An antibody approaching this site on the YopX protein domain-containing protein from Aliiroseovarius meets a surface of strands and loops where hydrophobic side chains lie among polar and acidic ones. The problem is to bury the first kind while compensating the others for the water they lose. Here the binder is a nanobody, numbered sequentially along its chain. Nothing is measured: the structures are computed, and each change in binding is a prediction of how good that variant's interface is.

Target sequence: MQVSLSKIINSSTFECSLGSFSAQLIGAKSYNVGDFFELDTTEVFERDLNLFQSVDEPGIIWDGERNWLTGILENILDRDTAILRIHDSQLLFEYSGSLVGFKDLPVSLMAMRLQLFPIEY

Starting nanobody: EVQLVESGGGLVQPGGSLRLSCTTSTSSRLIMLWGWYRQAPGKQRELVASIFHYGGTKYADSMKGRFTISRDNARNTVFLEMNNLTTEDTAVYYCNALVRVDAYNLALYWGQGTQVTVSS

This is the structural model for those sequences.
Amino acid sequence: MQVSLSKIINSSTFECSLGSFSAQLIGAKSYNVGDFFELDTTEVFERDLNLFQSVDEPGIIWDGERNWLTGILENILDRDTAILRIHDSQLLFEYSGSLVGFKDLPVSLMAMRLQLFPIEY
Amino acid sequence: EVQLVESGGGLVQPGGSLRLSCTTSTSSRLIMLWGWYRQAPGKQRELVASIFHYGGTKYADSMKGRFTISRDNARNTVFLEMNNLTTEDTAVYYCNALVRVDAYNLALYWGQGTQVTVSS
Repeated sequence: MQVSLSKIINSSTFECSLGSFSAQLIGAKSYNVGDFFELDTTEVFERDLNLFQSVDEPGIIWDGERNWLTGILENILDRDTAILRIHDSQLLFEYSGSLVGFKDLPVSLMAMRLQLFPIEY
Repeated sequence: EVQLVESGGGLVQPGGSLRLSCTTSTSSRLIMLWGWYRQAPGKQRELVASIFHYGGTKYADSMKGRFTISRDNARNTVFLEMNNLTTEDTAVYYCNALVRVDAYNLALYWGQGTQVTVSS
């Protein structure tokens, strides 16, 4: 999911138009407010994603321990790969559990770790 | 409009090897996910392998160890190396790509396919 950083809170905590989140910067040497990144739920070490049917407002919330990404499960690409739409933005994600029964429903994706990959324009 | 062009298919003997290539008209920096799929006559299209923008790979259980997905971002190309082929690997092989088409949206594009035939 493409994001622009609206605030850098600390070395691992950021804001964008969809809310606040905790992430690791991957491959970036420097970064500034207004820079573009690919925000991803990709696990660097282990998968720690969980998926729930949700009634929460669309967006991203960092609760101090976990990231909550809330939107509509829009597409299932294969057994464990899907697209979550959060407002206007599409997030590609992997999920090791069953996606059956969640398509087109409001869901919350819980992630312990997010990644930011630089976008070169 | 994004175009995907497969090559490297053909006729091969059992136990043989092939390398498939798929080249895109767009920059590989915009590709979030590459996939290789296959469809044998009378069967459903099935995932063979995929590679994510960060470099992580995934294989169908039956392909693990015989097939290798890789990419060359400088050439906007994804590869499928297929080893120890059997007649059951005979199919049309397709690449696809999930492409960032703007700041908000992804779109899935398919190649036309390349025939792989394993026969003695």

The first design makes the edit N105A in CDR3, where the asparagine hydrogen-bonds to target R85. It is predicted to be strongly deleterious relative to the start. Alanine only grazes target Q90, so the missing hydrogen bond is a likely cause.

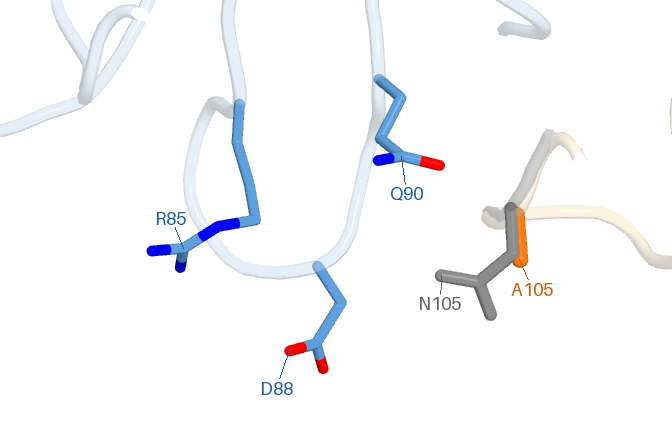
N105A beside target R85, D88 and Q90, with the old side chain gray, the new one orange and target residues blue. Only one of the repeated predictions is pictured each time, with dashes for its possible hydrogen bonds; the text counts only contacts that most of the models share.

Again from the start, N105L is paired with R100K, whose CDR3 arginine rests against target Q2 and forms a salt bridge with target E38. The pair is expected to hurt badly. Lysine keeps the bridge, whereas leucine merely brushes target R85. That points toward position 105, although neither edit is isolated.

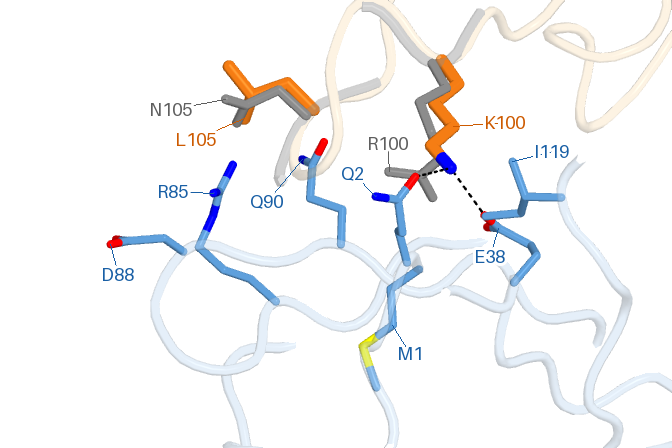
R100K and N105L with target Q2, E38, R85 and Q90.

Next come F52D, Y54F, R100L and L106Y. In CDR2, F52 covers target T81, L92 and E94, while Y54 meets target T42, F117 and E94. In CDR3, R100 holds its bridge and the L106 backbone bonds to target Q90. The prediction is strongly deleterious. The model cannot place this variant reliably, so no edit can be singled out.

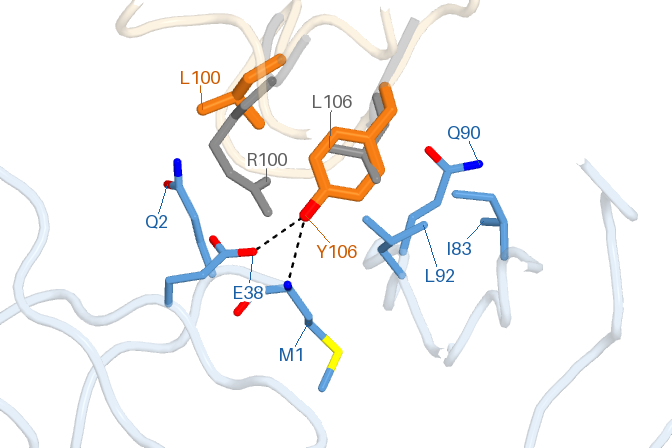
L106Y and R100L with target Q2, E38, I83 and Q90.

Another design combines M32Q, at a CDR1 methionine touching target E38, with Y54W, N105T and L106T, whose original partners include target E94, R85 and Q90, respectively. Together they are expected to hurt considerably. The pose is too uncertain to explain why.

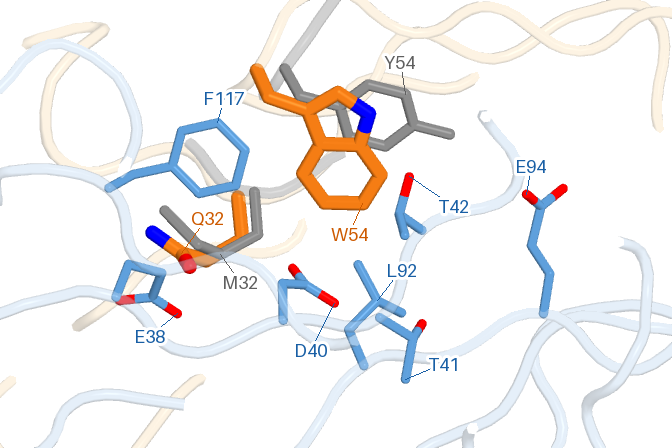
Y54W and M32Q among target E38, T42, E94 and F117.

F52H alone changes the CDR2 ring lying over target T81, L92 and E94. This edit is predicted to be deleterious. Histidine makes only glancing contact with L92 and E94, suggesting that the patch prefers a larger, less polar ring.

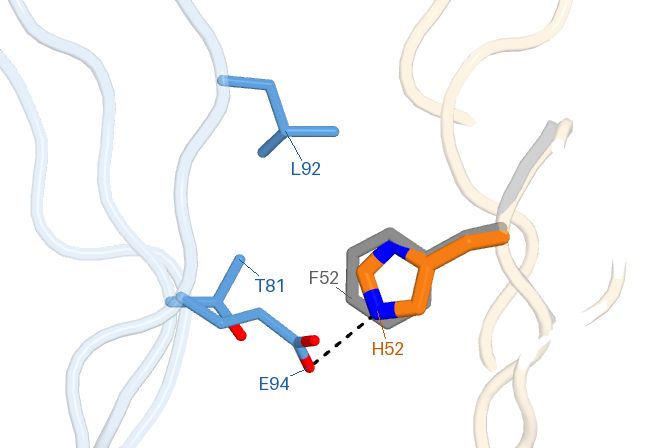
F52H over target T81, L92 and E94.

R100Q removes the CDR3 charge paired with target E38. The expected effect is strongly deleterious. Glutamine still lies against target Q2, but the bridge disappears, and binder H53 and Y54 leave target F117. Losing hold of E38 plausibly unsettles the neighboring loop.

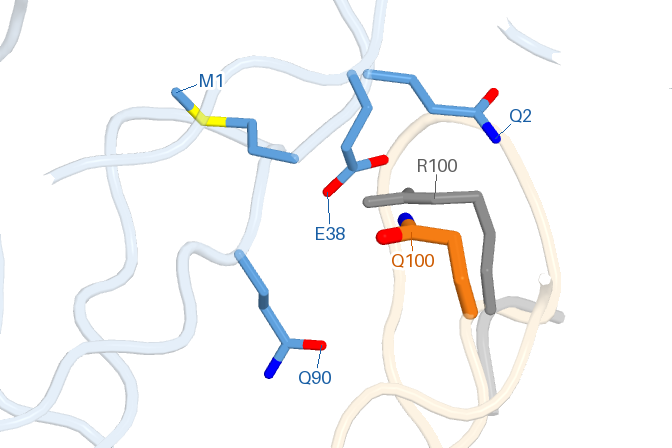
R100Q near target M1, Q2 and E38.

Still on the starting sequence, R29Q, K58S, Y104F and L106P come together. R29 in CDR1 bonds to the target E120 backbone, K58 in CDR2 bridges target D78 and D80, and the backbones of Y104 and L106 bond to target Q90. This set is expected to hurt severely. No dependable pose emerges, though lost positive charge and proline's missing backbone NH are both suspects.

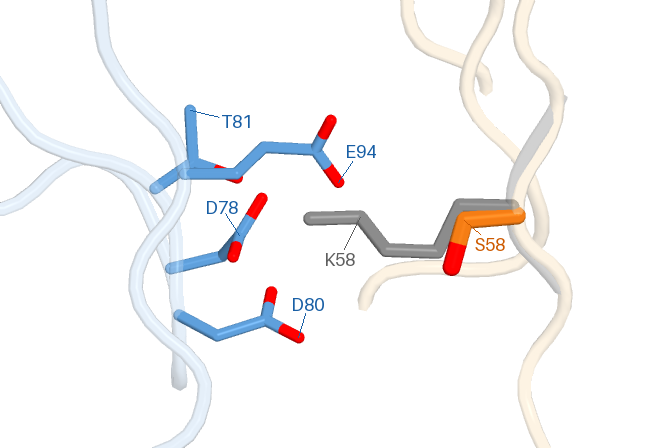
K58S, laid onto the earlier design's pose, with target D78, D80, T81 and E94.

Y54R and G56R both fall in CDR2. The tyrosine contacts target T42 and F117 and hydrogen-bonds to target E94; the glycine has no consistent partner. The pair is predicted to be beneficial and becomes the best design so far. R54 bridges target D40 while staying against F117, and R56 bridges target E43 and E94. Binder K58 also reaches E94, and framework Y37 bonds to the target L77 backbone, although binder H53 releases D40 and F117. Matching these acids with long cations probably explains the gain, which belongs to the two edits jointly.

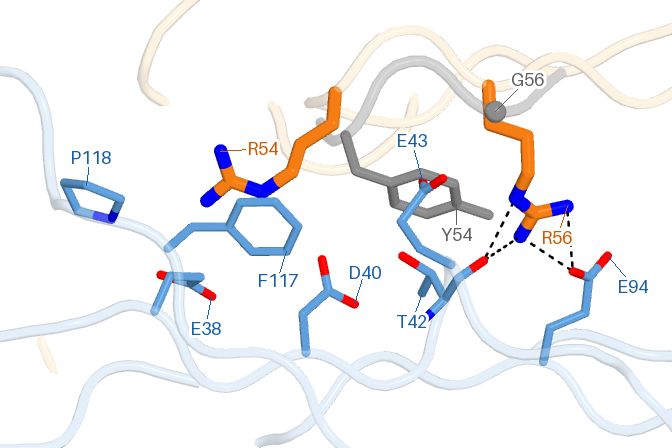
Y54R and G56R with target D40, E43, E94 and F117.

Onto that design go R29Y, R54N, L98W and R100I. R29 now touches target Y121, R54 and R100 bridge target D40 and E38, and L98 in CDR3 sits on target I83 and L92. The combination is predicted to be highly deleterious. Without a trustworthy pose, crowding by tryptophan and the loss of three arginines remain guesses.

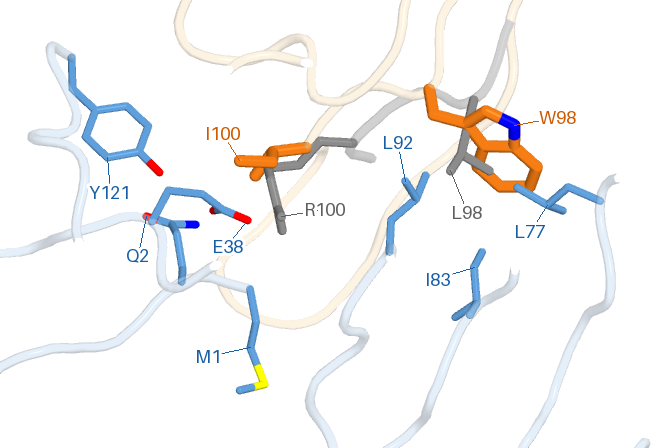
L98W and R100I with target E38, L77, I83 and L92.

L33I and L106W alter a CDR1 leucine on target L92 and a CDR3 leucine on target Q90. They are expected to hurt greatly. Isoleucine keeps its contact, and tryptophan retains the backbone bond while spreading onto target I83, L91 and L92. Binder R100 slips off target Q2, but the contacts hardly explain so large a loss.

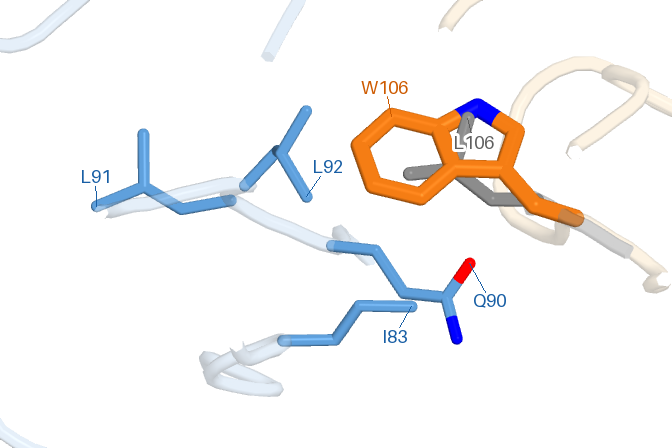
L106W against target I83, Q90, L91 and L92.

K58N and R100T replace the lysine bridging target D78, D80 and E94 and the arginine bridging target E38. A strongly deleterious effect is predicted. N58 manages a hydrogen bond to E94, and T100 has no lasting contact. Binder H53 and R54 take up E38, apparently without making good the lost charge pairs.

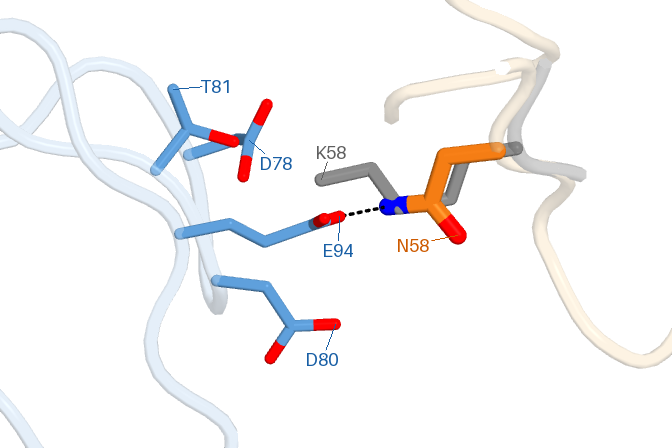
K58N with target D78, D80, T81 and E94.

R100Y alone puts an aromatic ring where arginine meets target Q2 and E38. It is predicted to be neutral and is not kept. Tyrosine lies against both residues and hydrogen-bonds to E38 and the target M1 backbone. Set beside the glutamine result, this suggests that the position needs to engage E38 but can do so without a charge.

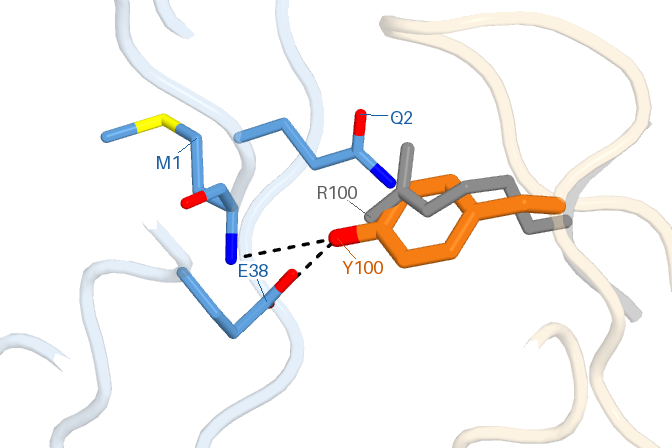
R100Y with target M1, Q2 and E38.

R100Y then appears alongside M32L, K58R and Y104K. Beforehand, R100 bridges target E38, M32 skims target E38 and L92, K58 pairs with its cluster of acids, and Y104 rests on target D88 and S89. This design is expected to help, and all four edits are carried forward. L32 settles on target L92, R58 bridges only target D78, and Y100 repeats its earlier contacts. K104 adds a salt bridge to target D88 while preserving the backbone bond to Q90, and binder R54 gains one to target E38. Better charge pairing and packing may both contribute, but their shares are unknown.

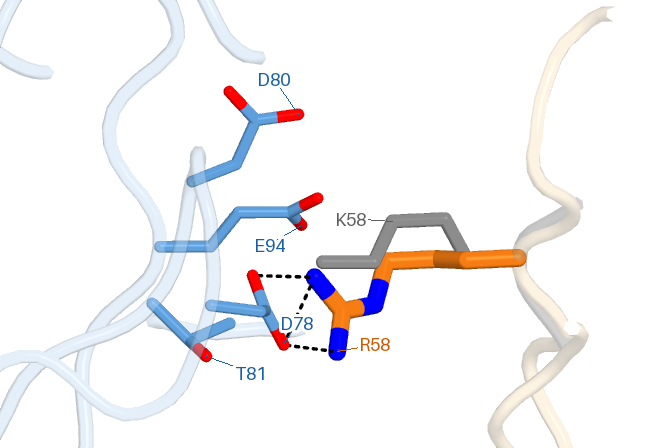
K58R with target D78, D80, T81 and E94.

On this background, H53K replaces a CDR2 histidine that by now scarcely reaches target E38. The edit is predicted to be beneficial and joins the best design so far. Lysine forms a salt bridge with E38, probably because it is longer and more reliably charged than histidine.

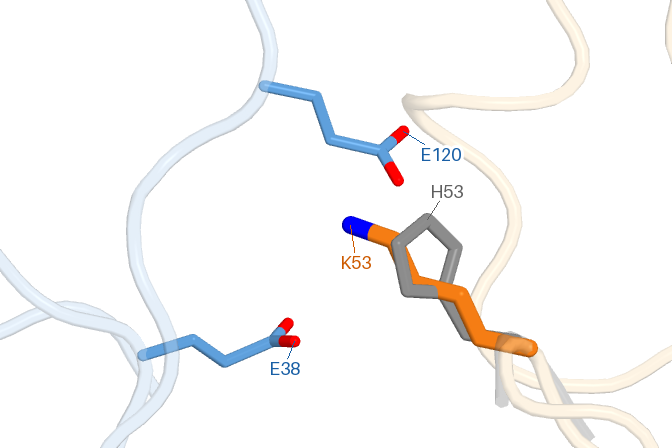
H53K near target E38 and E120.

R29Y, L32N, R58T and A103K follow. R29 leans on target E120 and Y121, L32 on target L92, R58 bridges target D78, and A103 in CDR3 pairs backbone to backbone with target Q2. They are expected to hurt substantially. Y29 preserves its contacts, but N32 largely withdraws from L92, T58 trades its bridge for a hydrogen bond to target E94, and K103 loses the backbone bond. Binder Y100 also leaves target Q2 and E38. These losses presumably outweigh a new bridge from binder D61 to target R79.

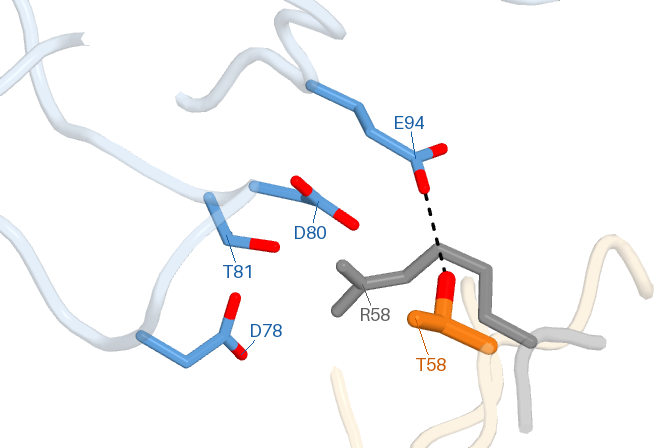
R58T with target D78, D80, T81 and E94.

Another set comprises L33V, R56P, Y100G and A103V. L33 touches target L92, R56 engages target E94 and the T42 backbone, Y100 covers target M1, Q2 and E38, and A103 bonds to target Q2. The predicted effect is severely deleterious. The pose is unresolved, though proline and glycine could hardly replace the large side chains removed.

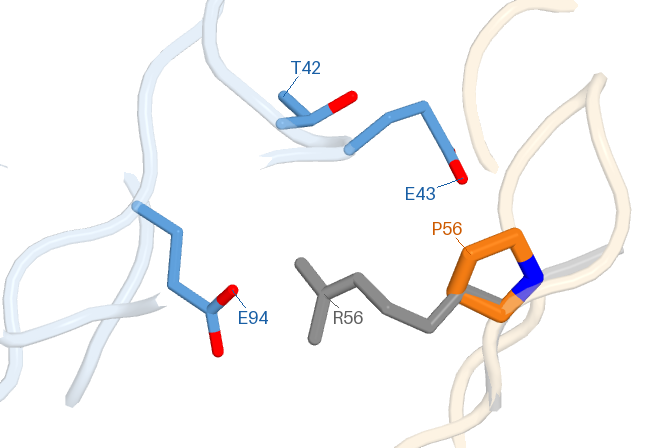
R56P, laid onto the earlier design's pose, with target T42, E43 and E94.

L106I and L108G change two CDR3 leucines, one against target Q90 and the other just reaching target L77. The pair is expected to hurt. I106 keeps its backbone bond and adds target I83, while G108 has no stable partner. Framework Y37 swaps its bond to the L77 backbone for one to target D78, and framework L47 leaves D78. The leucines may help seat the binder, though either edit could be responsible.

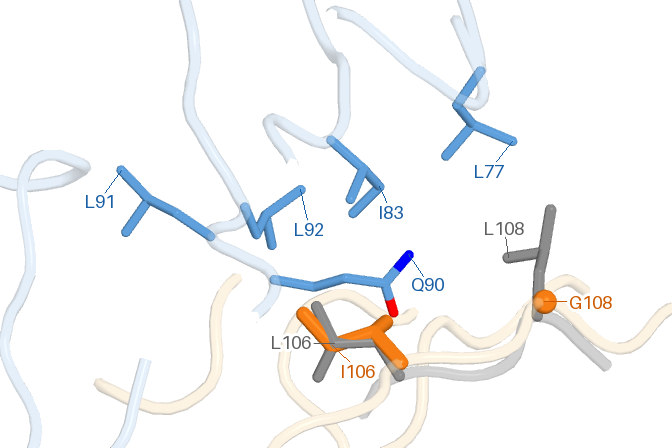
L106I and L108G with target L77, I83, Q90 and L92.

The best design overall carries M32L, H53K, Y54R, G56R, K58R, R100Y and Y104K. Together these edits are predicted to be strongly beneficial relative to the start, and the interface is modelled with confidence.

Final sequence: EVQLVESGGGLVQPGGSLRLSCTTSTSSRLILLWGWYRQAPGKQRELVASIFKRGRTRYADSMKGRFTISRDNARNTVFLEMNNLTTEDTAVYYCNALVYVDAKNLALYWGQGTQVTVSS

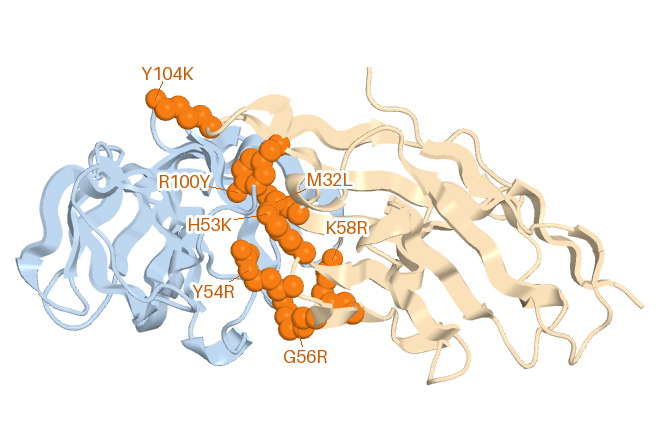
The final complex, with the target pale blue, the binder pale orange and side chains that differ from the start as orange spheres.

The predictions favor a binder that surrounds a hydrophobic center with long cations. Binder L32, L33, F52 and L98 cover target L92, with L98 extending to target L77 and I83. Around them, binder K53 and R54 pair with target E38, R56 with target E94, R58 with target D78, and K104 with target D88. Binder position 100 needs a side chain that engages E38, and arginine or tyrosine serves. The CDR3 backbone should remain able to bond to target Q2 at position 103 and target Q90 at positions 104 and 106.

The predictions also favor keeping binder N105, even though its initial bond to target R85 is not among the final contacts. They argue against a polar replacement for binder F52 and, on the weaker evidence of combined edits, against stripping charge from CDR2, putting tryptophan in place of the CDR3 leucines, or introducing proline or glycine at contact positions.